Side-chain replacements in a minibinder directed at a protein adenylyltransferase

The target was a protein adenylyltransferase, or possibly one domain of it. Its binding site spanned helices, strands and loops and presented a mixture of hydrophobic and charged side chains.

Target sequence: MIQKTNLNEVESIMKKLKESMAILRDKYNVKNLEIFGSYVRGEQKMRSDLDILVEFTETIDLFKYIELENYMGEILGVKVDLVMKDTLKPRIKDRILNEAIPV

Starting binder, a helical design of 80 residues: SRPKMLEVMSLYTSVMNDYLAQFAKAETYEDLEEVAKTILDKADAVVEYAKGDKEGEAAAAIGYKKFLRITERGLELFAN

The two are predicted to dock like this:
């Protein structure tokens, strides 16, 4: 069964992220973003966090990272769970990258 | 105090660098469990350091909570 609301939700999220990329690059050193996890698989529920994979152009500190995660949650209207690409092991990186949708 | 808060933030930057370095060396789920334990012990030491300073305590609590989530997420992703 195709879940129509899941497709619309992902499309809205992608649009908002694309519109925000200039700010994310300039203020937070974001190089690339991808969404993955339950939202991509169409398995998200009312309490699901949005999983976002981030790559930075240069390292940012922990509190700037927290600020970024909160900012993304605010603009998207969902709780964001931000994961650094550098904290994926090669074994699981292939699994995650197979489902991830680039922004 | 603002000076204490800034020291807490700097200490957590060091804890993050330690996490990334130890994560890079970890090969098994059990390795990552030990990394998580080590990192949370270090984050707890920052909480202890901040005791007695209201702004330092607030920053330490925020950082500790984030490390709980970061280490938990690393284990979850490895397991899946």
């Amino acid at each position: 069964m195709i879940q129509k609301t899941n497709l619309n939700e992902v499309e809205s999220i992608m649009k908002k992220l694309k519109e925000s990329m200039a700010i994310l690059r300039d203020k937070y050193n974001v190089k690339n973003l991808e969404i993955f996890g339950s939202y991509v698989r169409g398995e998200q529920k009312m309490r699901s966090d949005l999983d976002i994979l981030v790559e930075f152009t240069e390292t940012i500190d922990l509190f700037k990272y927290i600020e970024l995660e909160n900012y993304m949650g605010e603009i998207l209207g969902v709780k964001v769970d931000l994961v650094m690409k550098d904290t994926l092991k090669p074994r699981i990186k292939d699994r995650i990258l197979n489902e991830a949708i680039p922004v | 105090s603002r000076p204490k808060m800034l020291e807490v933030m700097s200490l957590y930057t060091s804890v993050m660098n330690d996490y990334l370095a130890q994560f890079a060396k970890a090969e098994t789920y059990e390795d990552l469990e030990e990394v998580a334990k080590t990192i949370l012990d270090k984050a707890d030491a920052v909480v202890e350091y901040a005791k007695g300073d209201k702004e330092g305590e607030a920053a330490a609590a925020i950082g500790y909570k984030k490390f709980l989530r970061i280490t938990e997420r690393g284990l979850e992703l490895f397991a899946n």

All structures and outcomes were computed, with each effect judged from a predicted interface and nothing measured in the laboratory. Each variant was made from the running best, initially the starting design, and compared with it. Replacements always refer to the binder.

The first variant, R73→H, altered an arginine in the third helix that formed salt bridges with target D51 and D81. Predicted binding was reduced. Histidine hydrogen-bonded to D51 and lay against D81, but the salt bridges were gone, probably because it is shorter and mostly uncharged.

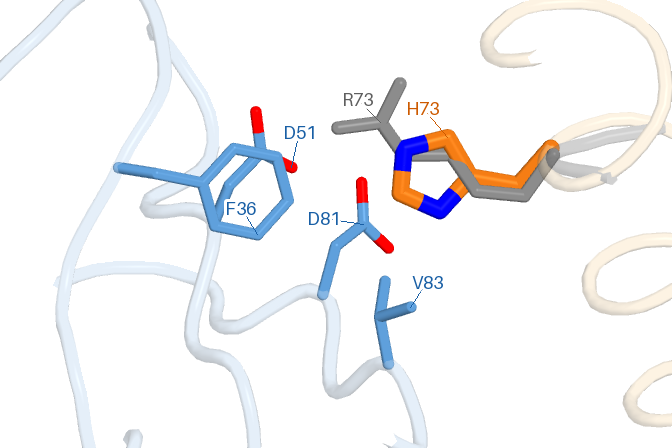
R73→H beside target D51 and D81, with the old side chain in gray, the new one in orange and target residues in blue. Here and below, any dashes link polar atoms that lie close in one sampled model; some don't hold up in repeat predictions, and the text doesn't count them.

One helical turn further on, L77→Y replaced a leucine that rested against target V83 and made a backbone hydrogen bond to target R95. The change was computed to be unfavorable. Tyrosine reached target F36, V83, L88, I92 and I96, yet the hydrogen bond disappeared, suggesting that the larger ring displaced the end of the helix.

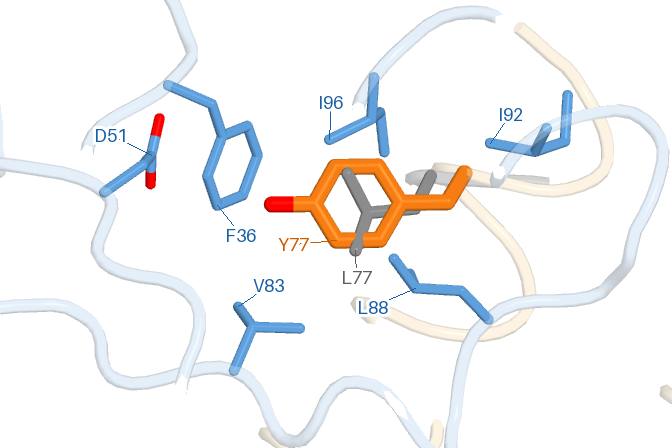
L77→Y among target F36, V83, L88, I92 and I96.

In the first helix, Y12→M exchanged a tyrosine lying against target L62 and F63. Predicted affinity increased, and the variant became the running best. Methionine retained the contact with F63, while binder T13 now met target D61 and hydrogen-bonded to the backbone of target L62. Binder M16 shifted from target M84 to D61. The slimmer, flexible side chain may have let the helix settle closer to this loop.

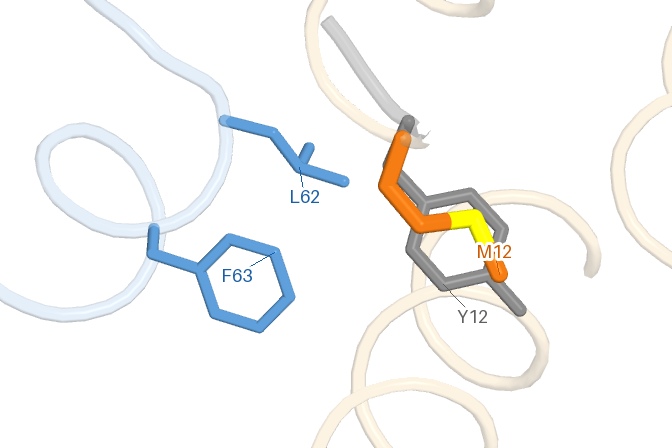
Y12→M with target L62 and F63.

I70→M and N80→Q were made together. The isoleucine only grazed target L62, and the terminal asparagine had a backbone hydrogen bond to target R95. The pair was predicted to improve binding, and both were carried forward. M70 lightly touched target L62 and M84, and Q80 hydrogen-bonded to R95. These modest differences did not clearly explain the gain, and neither replacement could be credited alone.

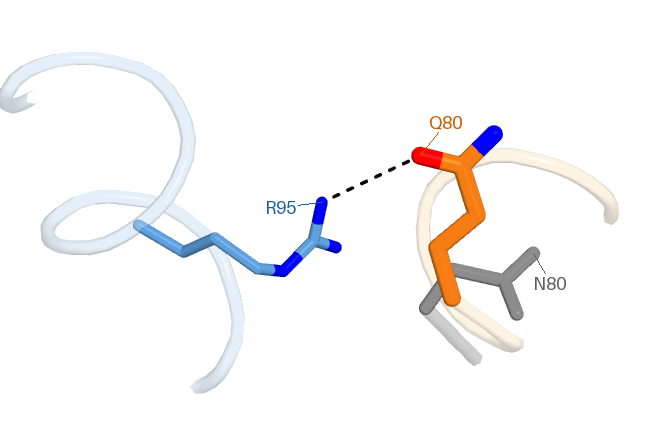
N80→Q with target R95.

R73→E reversed the charge of the arginine paired with target D51 and D81. Predicted affinity decreased. The glutamate sat close to both aspartates, so repulsion had presumably taken the place of attraction.

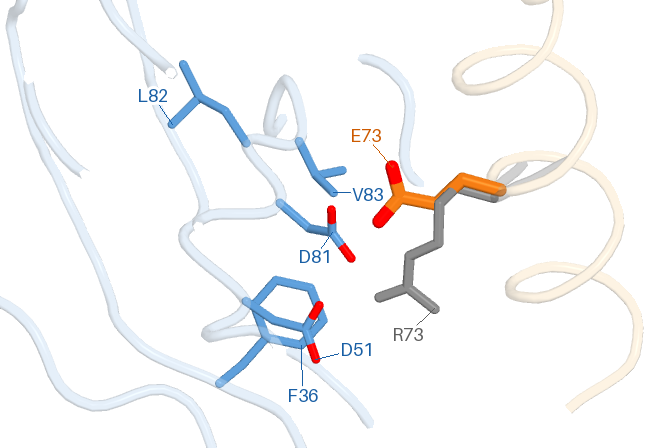
R73→E near target D51, D81 and V83.

L77→V shortened the leucine in contact with target V83. This was predicted to impair binding. Valine touched target I92 and no longer V83. Taken with the tyrosine result, this suggested that the hydrophobic patch suited the particular size and shape of leucine.

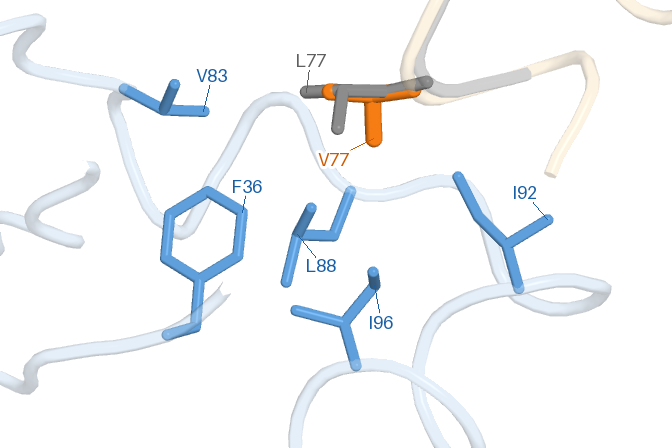
L77→V among target F36, V83, L88, I92 and I96.

The next variant combined I62→F and K66→R in the third helix. The isoleucine leaned on target F63, while the lysine ran along target Y65 and I66 and formed a salt bridge with target E69. The combination was expected to reduce affinity. Phenylalanine made only glancing contact with target F63 and I66. Arginine kept the salt bridge, contacted target L62 and I66 and hydrogen-bonded to the backbone of target L82, but left Y65. Poorer packing against the target helix was a plausible cause, though either replacement could have been responsible.

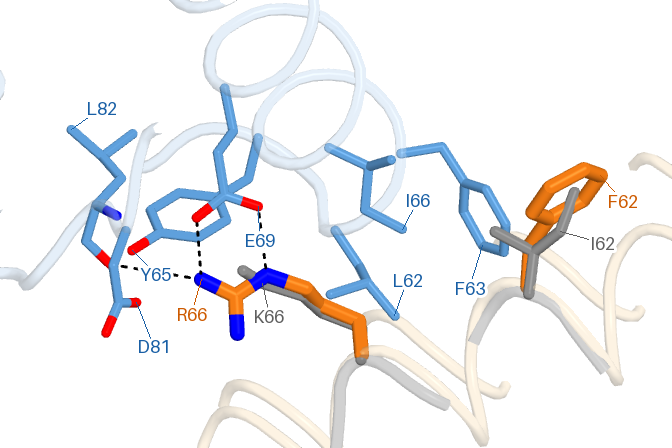
I62→F and K66→R with target L62, F63, Y65, I66, E69 and L82.

A24→I enlarged a first-helix alanine whose backbone hydrogen-bonded to target K89. Predicted binding was essentially unchanged, and alanine was retained. Isoleucine made the same bond, as might be expected of a main-chain interaction.

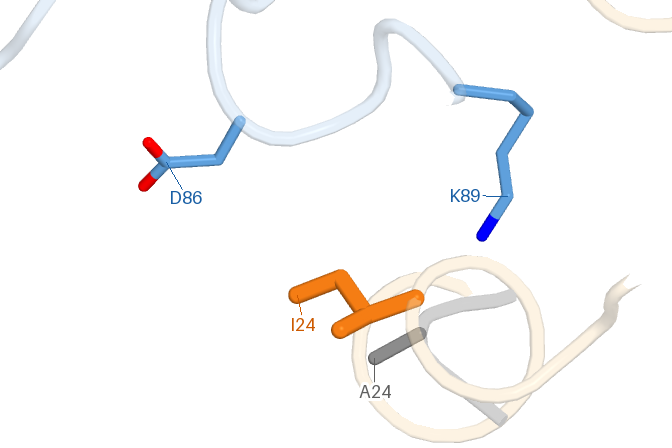
A24→I near target D86 and K89.

A26→I, at a loop residue with a backbone hydrogen bond to target K89, was paired with R73→M, at the arginine bridging target D51 and D81. Predicted affinity decreased sharply. I26 preserved its bond, whereas M73 lay against target D81 and V83 without salt bridges. Binder A24 also lost its bond to K89, and binder R69 came near the like-charged target K79. Loss of the charge at position 73 probably contributed, although its share was not isolated.

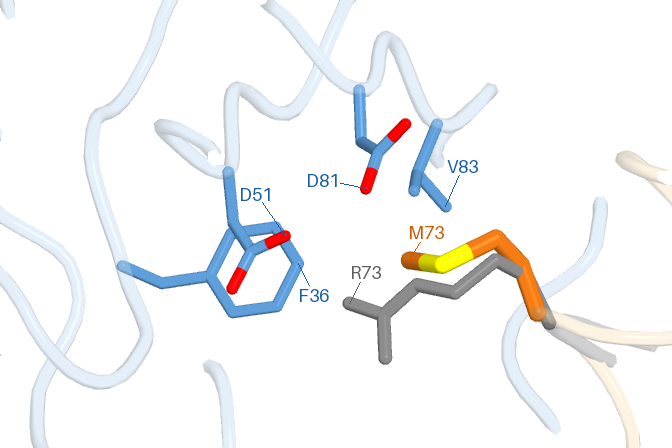
R73→M with target D51, D81 and V83.

Another double variant joined F67→L, at a phenylalanine touching target L62, with R73→W, at the same aspartate-bound arginine. It was computed to be strongly unfavorable. Leucine scarcely reached L62, and tryptophan rested on target D51 and V83 with no charge to offer. Binder F78 also moved its packing from target R91 to I92. Lost salt bridges and thinner hydrophobic contact may have compounded each other.

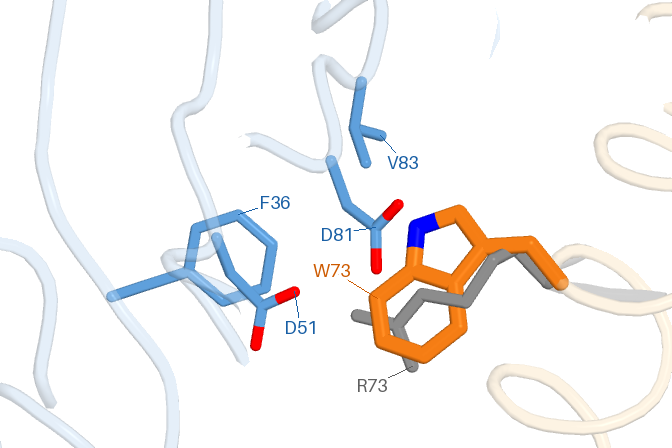
R73→W with target F36, D51, D81 and V83.

Late in the first helix, F23→N replaced a phenylalanine that lay against target T87 and K89 and made a backbone hydrogen bond to the latter. Predicted binding was improved, giving a new running best. Asparagine kept only the backbone bond, while binder M16 lost contact with target D61 and binder A24 lost its bond to K89. The contacts did not explain the gain, though a small polar residue may suit the surroundings of a charged loop better than an aromatic ring.

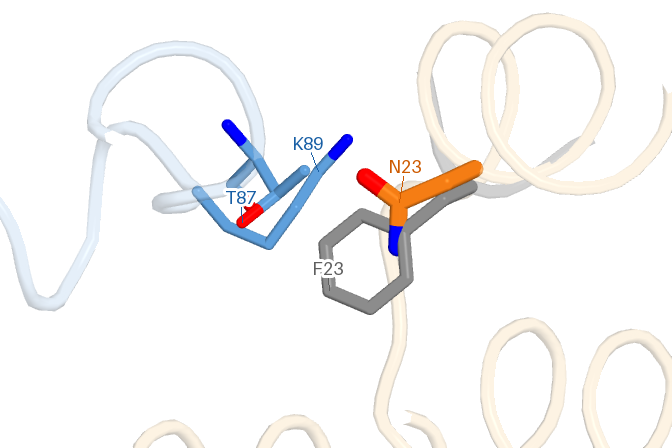
F23→N beside target T87 and K89.

M12→I and A26→Q changed the methionine resting on target F63 and the alanine whose backbone bonded to target K89. Together they reduced predicted binding. Q26 kept the bond and I12 touched target L62 and F63, but binder T13 lost its contacts with target D61 and L62. Because this resembled the arrangement with tyrosine, the branched isoleucine may likewise have held the helix away, although an effect of Q26 could not be excluded.

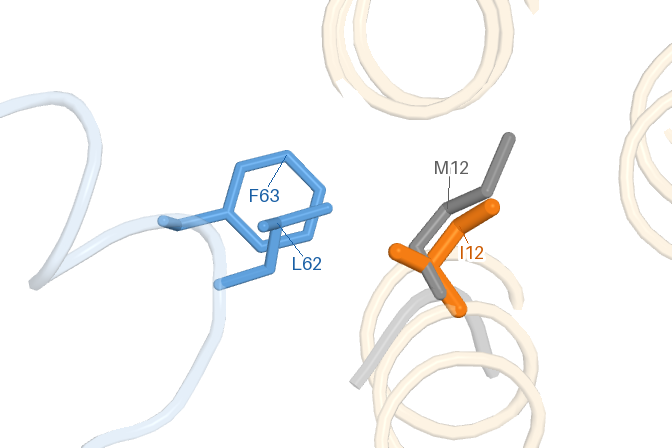
M12→I with target L62 and F63.

A24→E put an acidic side chain on a position that by now only brushed target K89. Predicted affinity stayed about the same, and the replacement was not kept. Glutamate made a backbone hydrogen bond to K89 but no salt bridge, so its charge apparently added little.

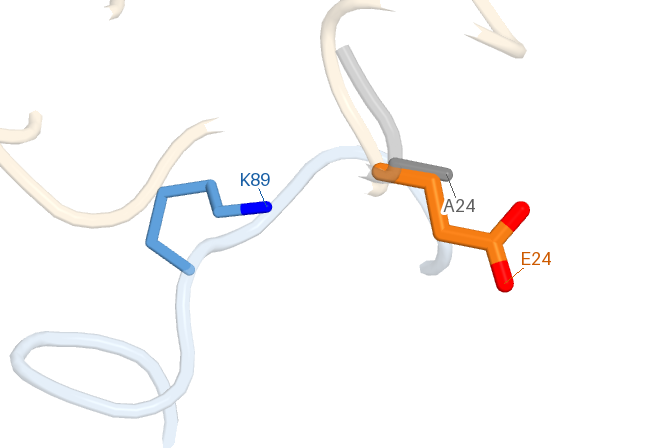
A24→E beside target K89.

K66→N replaced the lysine that stretched across target L62, Y65 and I66 to pair with target E69. The variant was expected to have lower affinity. Asparagine still touched target L62 and I66 but reached neither Y65 nor E69, probably for lack of length and charge. Binder M16 and R69 took up those respective contacts, evidently without compensating.

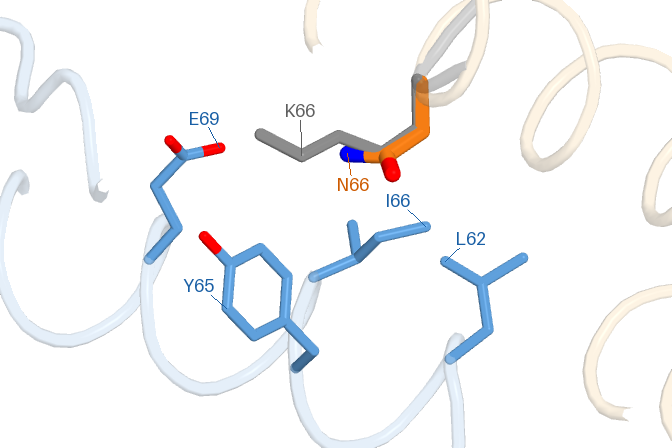
K66→N with target L62, Y65, I66 and E69.

M16→Q introduced an amide in place of a methionine then touching target L62. The computed effect was about neutral, so methionine stayed. Glutamine maintained that contact and hydrogen-bonded to the L62 backbone, while binder K66 lost its own contact with that residue. The gain and loss may have offset each other.

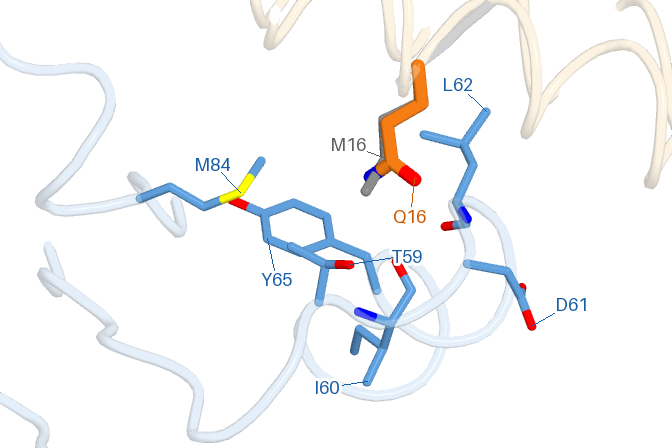
M16→Q near target D61, L62, Y65 and M84.

K66→V placed a hydrophobic residue where lysine contacted target L62, Y65, I66 and E69. It was predicted to impair binding. Like asparagine, valine retained only target L62 and I66, and binder R69 again paired with target E69. Similar results from polar and nonpolar residues implied that the reach and charge of lysine mattered.

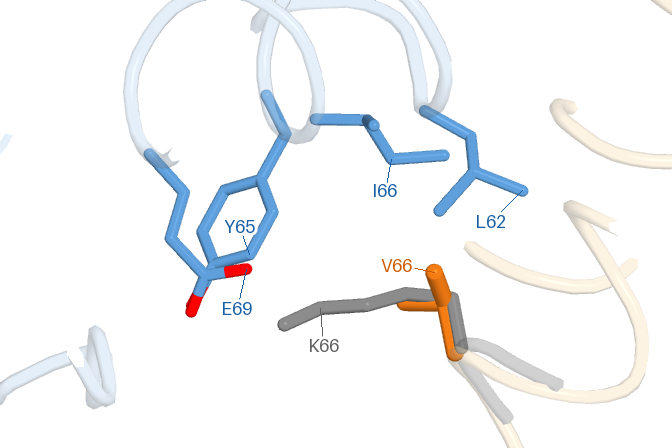
K66→V with target L62, Y65, I66 and E69.

In the second helix, L32→D replaced a leucine in marginal contact with target K89. The change was computed to be unfavorable. Aspartate nevertheless formed a salt bridge with K89, binder N23 gained hydrogen bonds to target T87 and K89, and binder M16 regained target D61. These contacts did not account for the result. Aspartate is a poor helix former and may have disturbed the binder's own packing.

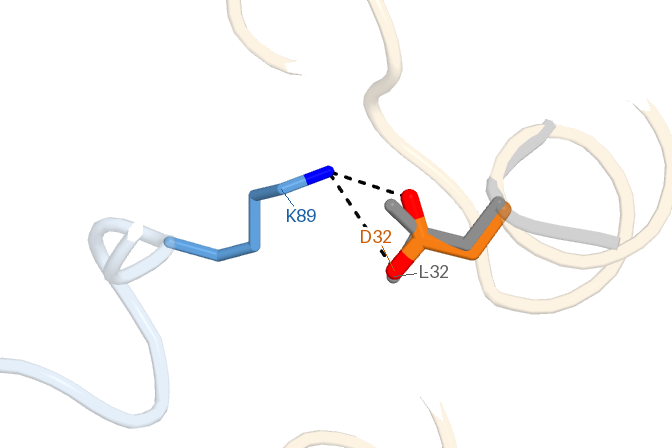
L32→D beside target K89.

The best design overall carried Y12→M, F23→N, I70→M and N80→Q. Its predicted binding was greatly improved over the start, and its interface was modelled with confidence.

Final binder sequence: SRPKMLEVMSLMTSVMNDYLAQNAKAETYEDLEEVAKTILDKADAVVEYAKGDKEGEAAAAIGYKKFLRMTERGLELFAQ

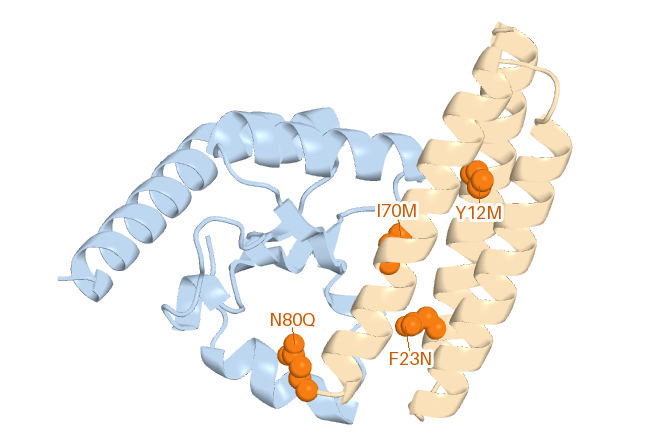
The final complex, with the target in pale blue, the binder in pale orange and side chains that differ from the start as orange spheres.

The predictions favored a binder whose third helix offered long, positively charged side chains to the target's acidic residues: R73 for target D51 and D81, accompanied by binder R69 at D81, and K66 for target E69. Hydrophobic residues flanked them, with binder I62 and F67 against the target patch of L62, F63 and I66, a medium-sized leucine at position 77 against target V83, and binder F78 along target K89 and R91. On the first helix, they favored a flexible methionine at position 12 beside target F63, with binder T13 reaching the target backbone, and a small polar asparagine at position 23. Binder positions 23, 26 and 80 held target K89 and R95 through backbone hydrogen bonds, while positions 16 and 24 tolerated the replacements tried. The predictions disfavored neutral or acidic residues at binder position 73, short ones at 66, tyrosine or valine at 77 and aspartate at 32, even where such replacements added contacts.